# Mutations in a nanobody against a ClpX-type ZB domain protein

The target was a ClpX-type zinc-binding (ZB) domain-containing protein from Actinomycetes, possibly represented here by a single domain. Its binding site combined helices and loops, with acidic side chains beside hydrophobic patches.

Target sequence: MVTRHGKICSFCGEPGSKDLQLIGGLGAQVCVTCIDDFHAIVHDEEKRAEAKGTFPWETMSDAEVLATLPQIMASAEQNTAFAHEWVDLLRERNISWAEIGRTLGVSRQAAWERFARKGGDKSESA

Starting nanobody (VHH, 122 residues): EVQLLESGGGEVQPGGSLRLSCAASGFAIRGSWMSWYRQAPGKQREWVSTIVNGDVKVYAESVKGRFTISRDNAKNTLYLQMSSLRAEDTAVYYCAKRFFGLFEGSLNYISWGQGTLVTVKP

Folding the sequences together gives this model.
């Protein structure tokens, strides 16, 4: 079972809860705190100018960079699980592996190998 | 608007303890990358500790085992519990919020508090 627990914000890594709601897109999740932050900065010309052209790692310690790696990996796994759910839906609608492959720019077999397995749950196996 | 207000600094003897607080307003501390930095007279500001999402805590080597970062989401407050204080811990301590974002790849913006002075007497 792909985890439905422990979904995290793709931007800050914080786990969702009833006190920190997540909003999903095409596999990514964003928490309301990040939404508020982005809104405030996008609409503040001075903050935008200060932020322009700098990368987060320029002011992060090695320990901080290392600490983000598990969240980056968890976010990647979260996106992958959503892709599997999406392919499962297509298969339930009788979209062929050949068509899925064509859409992804890979062969039928590559699409099948990547997405077509699961322990006996049709909604998760396609 | 993001505002950070540090408190709890003061004078202390070597080996003593202090708890610093950082009251946050204008944003929720839950879901934010929060850090402590310090700046000794004549030195560059140095990183002390960060609380990362999921309450993962990381520390500079110079303070490991002596300092503990924590937060209280209900009070919207960040803490730094300092113990076994040494003369070299004398500094102005700053609370900081890091923004990650959308501008030209990544937003690299840090909002700073005004600082609170910690003095460890010789």

Residues are numbered sequentially along each chain, not by an antibody scheme. All structures and effects on binding were computed from predicted interfaces, and none was measured.

In the starting model, CDR1 and CDR2 met the loop around target E14, while binder W33, W47 and T50 covered the surface around target E64. CDR3 lay across target D37, I41 and the stretch around P56.

## Variant 1: E104V

Binder E104, in CDR3, had no steady target contact. Applied to the starting design, E104V was predicted to be neutral for binding. Valine found no lasting partner either, which probably explains why removing the charge mattered little. The mutation was not kept.

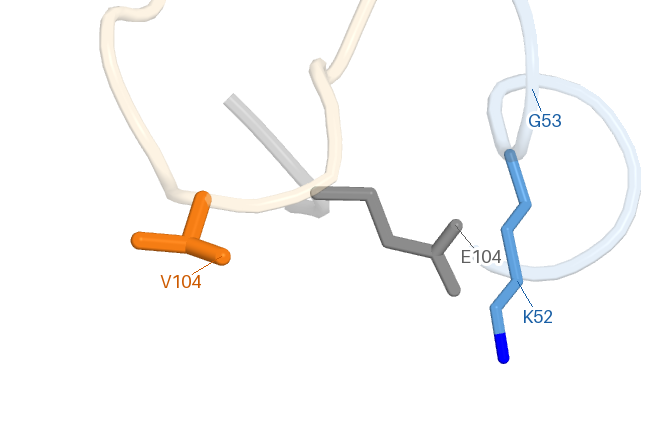
Binder E104V near target K52 and G53, with the old side chain gray, the new one orange and target residues blue. Here and below, any dashes link polar atoms that lie close in one sampled model; only those that persist from model to model count as bonds in the text.

## Variant 2: L107N

Binder L107, in CDR3, rested against target I41 and A51. Under L107N, interaction with the target was expected to be essentially unaffected. Asparagine traded that packing for a backbone-to-backbone hydrogen bond with target T54, while binder N108 lost its contacts with target F55 and binder R98 its packing against target T59. Gain and losses may have balanced, and the start remained the best design so far.

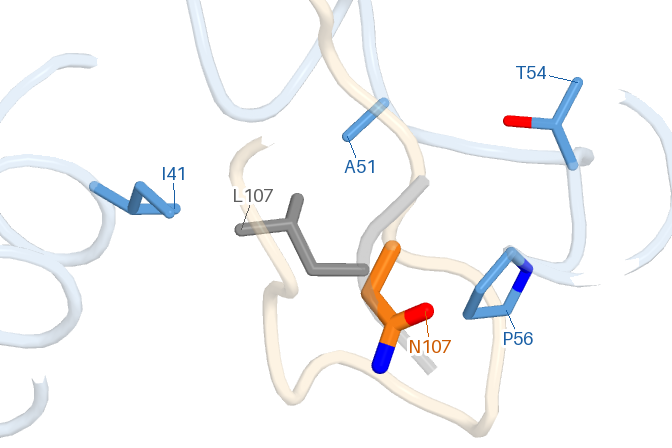
Binder L107N with target I41, A51, T54 and P56.

## Variant 3: N53G/R98Y/E104V

In CDR2, N53 packed and hydrogen-bonded with target G13 and Q71. In CDR3, R98 did the same with target T59, and E104 had no steady partner. Our model estimated that N53G/R98Y/E104V left binding about the same, and it was not kept.

The new glycine's backbone bonded to target C12 and Q71, but Y98 only grazed target T59 and E64, and V104 target F55. The salt bridge from framework R71 to target E14 disappeared, as did some CDR3 packing. Opposing effects may have cancelled.

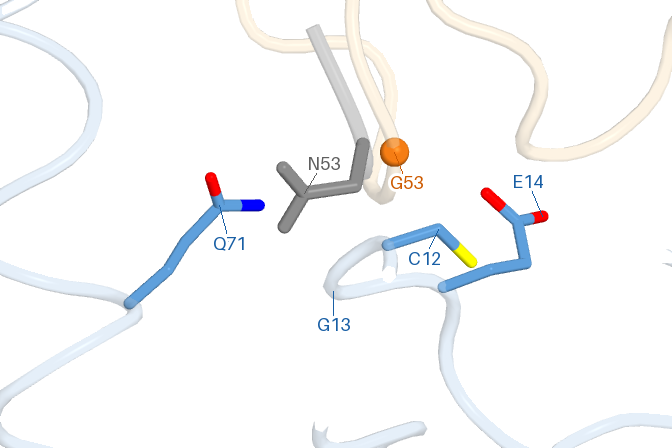
Binder N53G with target C12, G13, E14 and Q71.

## Variant 4: N53K

Here lysine replaced the asparagine that bonded to target G13 and Q71. Compared with the best design so far, N53K produced equivalent predicted binding and was set aside. Lysine still lay against both residues, without the hydrogen bonds. Binder G54 lost its bond to target E14, and binder Y109 gained packing against target I41. The asparagine's bonds apparently offered little net benefit.

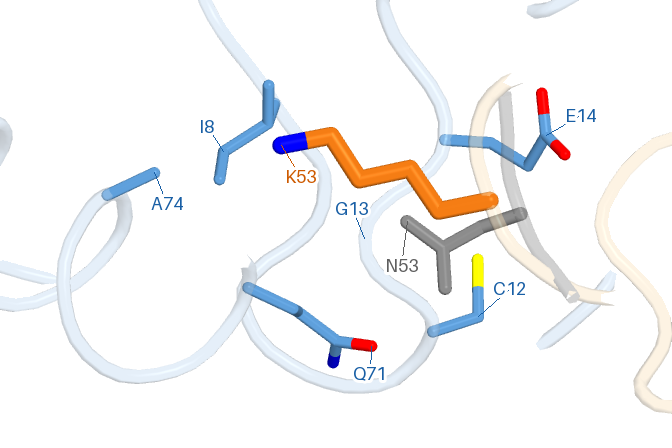
Binder N53K with target I8, C12, G13, E14, Q71 and A74.

## Variant 5: R30T/N53D/K97T

In CDR1, R30 lay against target E14 and L20 and hydrogen-bonded to S17 and, through its backbone, T33. Binder N53 engaged target G13 and Q71, and K97 in CDR3 formed a salt bridge with target D37. Our calculations indicated that R30T/N53D/K97T strongly disfavored complex formation, and it was dropped.

The binder could not be placed reliably, so its new contacts were unknown. Removing two positive charges and adding a negative one plausibly suited this acidic site poorly, but no single mutation could be blamed.

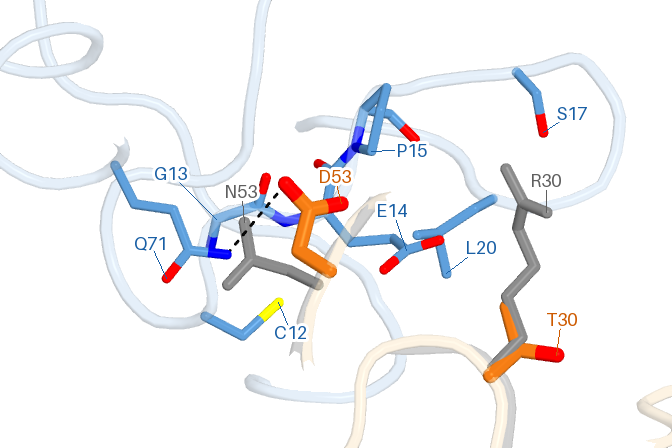
Binder N53D and R30T with target C12, G13, E14, P15, S17, L20 and Q71.

## Variant 6: T50R/G54M/K97Q

In CDR2, T50 packed and hydrogen-bonded with target E64, and the G54 backbone bonded to target E14. Binder K97 paired with target D37. Applied together, T50R/G54M/K97Q was predicted to be detrimental to binding and was not kept.

Again the predicted arrangement was uncertain. Larger side chains may have crowded the CDR2 interface. Loss of K97 was shared with variant 5, although neither variant isolated it.

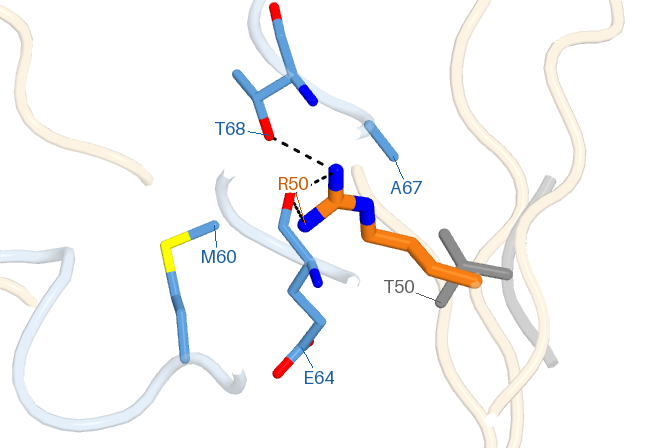
Binder T50R with target M60, E64, A67 and T68.

## Variant 7: F99L

Binder F99, in CDR3, sat against target D37 and I41. With F99L, the modelled interaction was about as favorable as before. Leucine kept both contacts and reached target F38, while neighboring CDR3 contacts shifted. An aromatic ring seemed unnecessary here, but the start remained the best design so far.

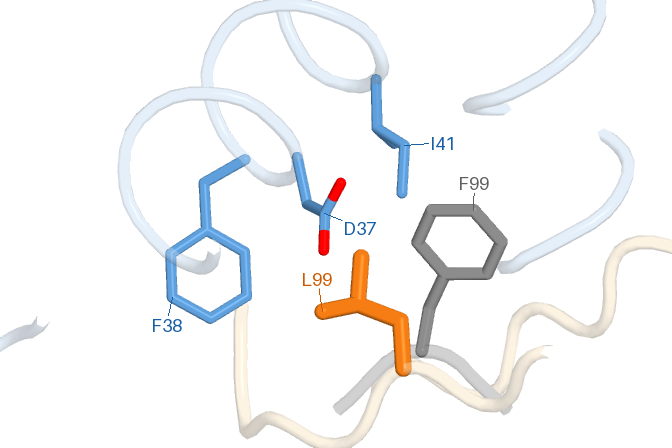
Binder F99L with target D37, F38 and I41.

## Variant 8: G31S

Binder G31, in CDR1, only brushed target C12, E14, L20 and T33. Our model estimated that G31S did not appreciably change binding. Serine packed against target E14 and T33 and hydrogen-bonded to T33, but binder R30 lost its bonds to target S17 and T33. This looked like an even exchange between neighbors, and glycine stayed.

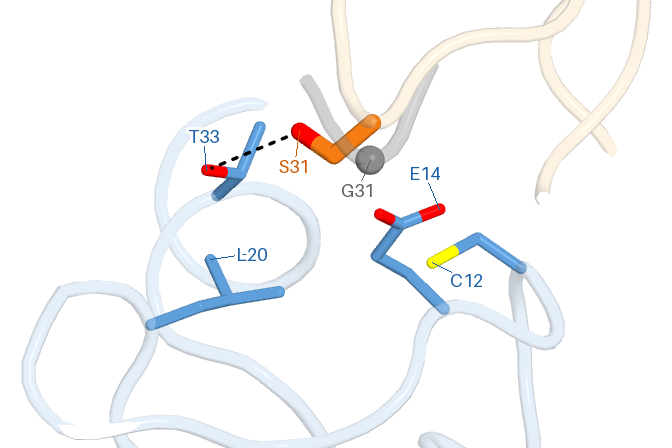
Binder G31S with target C12, E14, L20 and T33.

## Variant 9: R30S/L102W/F103Y

Binder R30 contacted target E14, S17, L20 and T33. In CDR3, L102 lightly touched target F11, and F103 leaned on target V42. Against the best design so far, R30S/L102W/F103Y gave similar computed binding and was not adopted.

Serine retained only glancing contact with target E14 and L20, whereas tryptophan settled against target F55, P56 and W57, and tyrosine stayed on V42. The added packing may have offset contacts lost at position 30 and elsewhere.

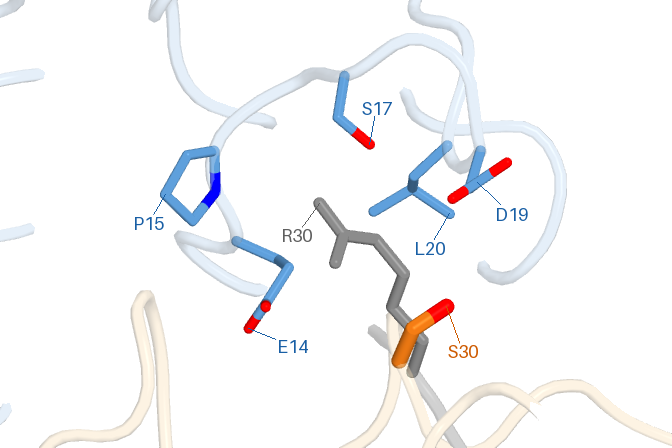
Binder R30S with target E14, P15, S17, D19 and L20.

## Variant 10: R30L

Leucine replaced the arginine that lay against target E14 and L20 and bonded to S17 and T33. Our calculations indicated that R30L favored complex formation, making this the best design so far.

Leucine packed against target E14, D19 and L20 and kept the backbone bond to T33, but not the bond to S17. Despite the nearby acids, this position seemed to reward hydrophobic packing more than positive charge.

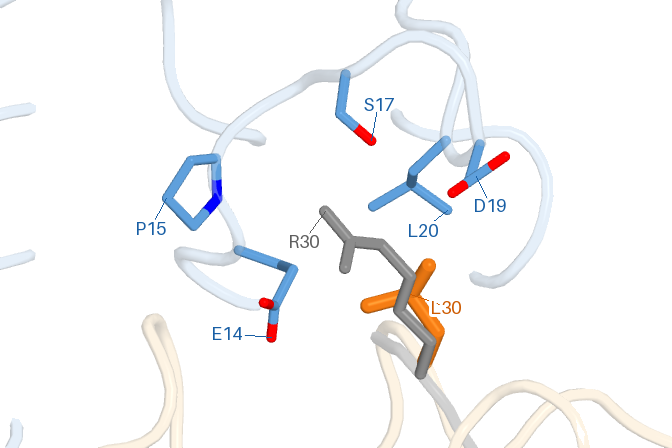
Binder R30L with target E14, P15, S17, D19 and L20.

## Variant 11: F99Y/S106H/N108A

In the R30L design's CDR3, F99 touched target D37 and I41, S106 bonded to the target T54 backbone and touched F55, and N108 touched target P56 and bonded to T59. Applied to this binder, F99Y/S106H/N108A was predicted to be neutral for binding and was not kept.

Tyrosine preserved the phenylalanine's contacts. H106 and A108 both met target T54, the alanine through a backbone hydrogen bond as well, and binder R98 gained a salt bridge with target E64 while losing a bond to T59. The loop appeared to tolerate alternative contacts.

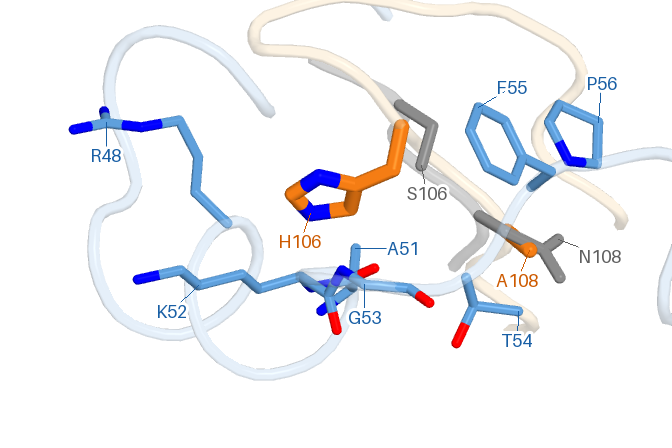
Binder N108A and S106H with target R48, A51, K52, G53, T54, F55 and P56.

## Variant 12: L30S

Binder L30 nestled against target E14, D19 and L20, with its backbone bonded to T33. Under L30S, interaction with the target was expected to be disfavored, so leucine stayed. Serine merely skimmed target E14, supporting the inference that this patch needed nonpolar bulk.

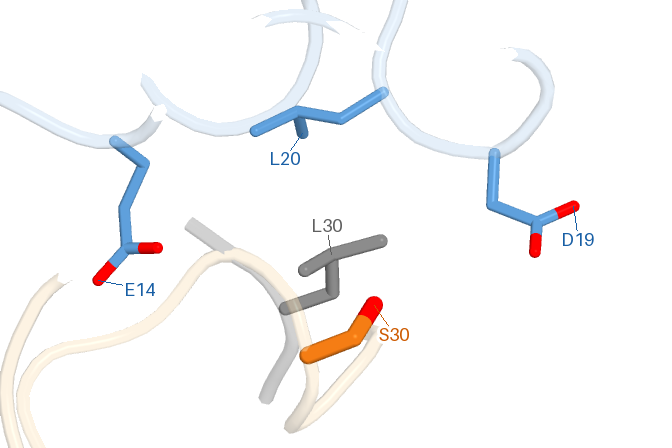
Binder L30S with target E14, D19 and L20.

## Variant 13: N53G

In the R30L design, binder N53 touched target G13 and Q71 without hydrogen bonds. Our model estimated that N53G boosted binding, and it was carried forward with R30L.

The glycine backbone bonded to target Q71, and binder L107 gained contact with target R48. Removing the side chain may have let the backbone fit more closely, an advantage lysine would lack. In variant 3, the accompanying mutations or the different background may have masked this benefit.

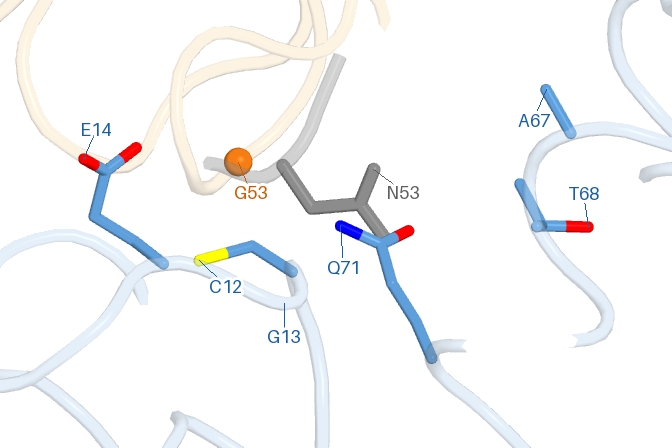
Binder N53G with target C12, G13, E14, A67, T68 and Q71.

## Variant 14: V52Q/F99H/F100G

In CDR2, V52 scarcely reached target Q71. In CDR3, F99 lay against target D37 and I41, and F100 against target P56 and M60. Compared with the best design so far, V52Q/F99H/F100G produced tighter predicted binding, and all three were kept.

Glutamine hydrogen-bonded to target Q71. Histidine retained the packing at position 99 and bonded to target D37, as did the G100 backbone. Binder G53 also gained a backbone bond with target C12. These polar contacts apparently outweighed lost packing at binder positions 100 and 108, though the individual contributions were not separated.

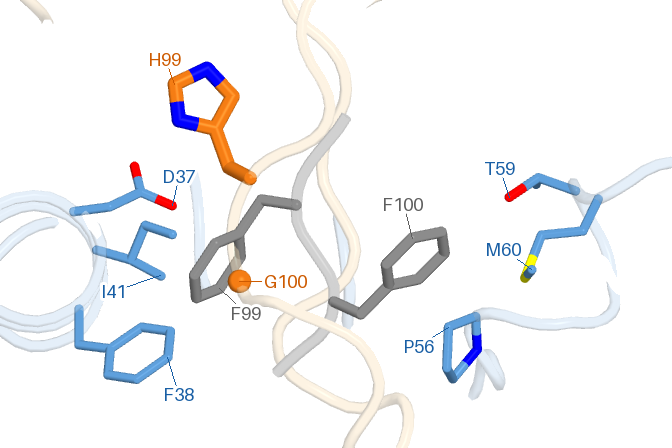
Binder F99H and F100G with target D37, F38, I41, P56, T59 and M60.

## Variant 15: F103G

In this background, F103 in CDR3 made only faint contact with target P56. Our calculations indicated that F103G favored complex formation, and it was retained. Glycine just brushed target P56 and W57, so the contacts did not explain the gain. Shedding an underused ring may have helped the loop settle.

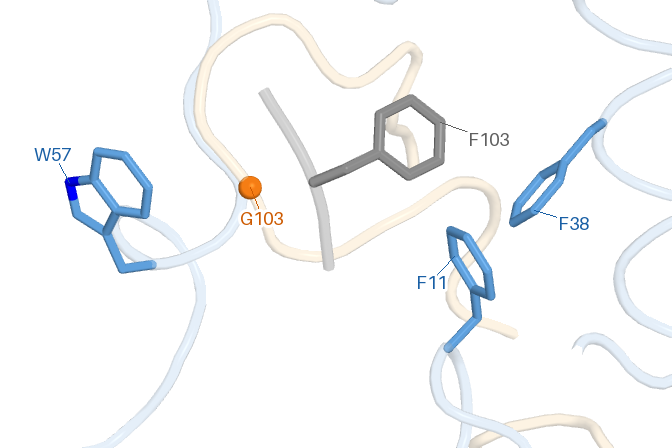
Binder F103G with target F11, F38 and W57.

## R30L/V52Q/N53G/F99H/F100G/F103G

The best design overall carried these six mutations and was predicted to bind far better than the start.

Final sequence: EVQLLESGGGEVQPGGSLRLSCAASGFAILGSWMSWYRQAPGKQREWVSTIQGGDVKVYAESVKGRFTISRDNAKNTLYLQMSSLRAEDTAVYYCAKRHGGLGEGSLNYISWGQGTLVTVKP

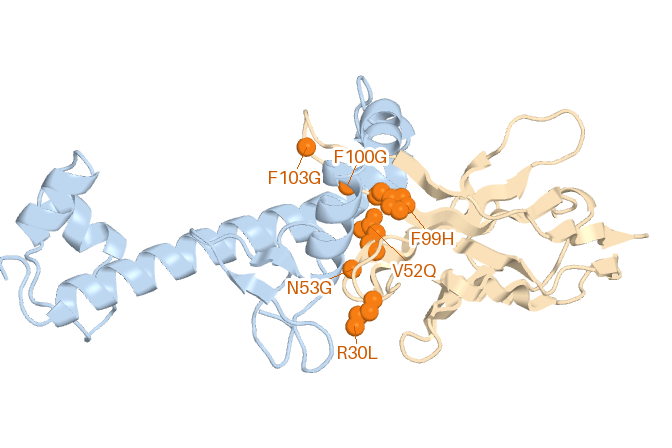
The whole final complex, with the target pale blue, the binder pale orange and side chains that differ from the start as orange spheres.

## What this target wants from a binder

The predictions favored a hydrophobic side chain at binder position 30, against target E14, D19 and L20, and glycine at binder positions 53 and 103. Each preference was supported by a single mutation. As a group, Q52, H99 and G100 were also favored, supplying hydrogen bonds to target Q71 and D37.

Unchanged binder residues carried the rest of the modelled interface. Aromatic W33 and W47 and small, polar T50 covered the target's M60 to T68 stretch. G54 and basic R71 held target E14, R98 bonded to target P56 and T59, and L107 and Y109 packed around target I41, although L107 had tolerated replacement.

The predictions argued against shrinking L30 to serine. They also disfavored the combinations that removed K97 while adding either negative charge or bulk to CDR2, though K97's own role remained unresolved and its salt bridge was not among the final contacts. Extra contacts alone often brought no predicted gain. The favored pattern was nonpolar packing in CDR1, with glycines and hydrogen-bonding side chains in CDR2 and CDR3.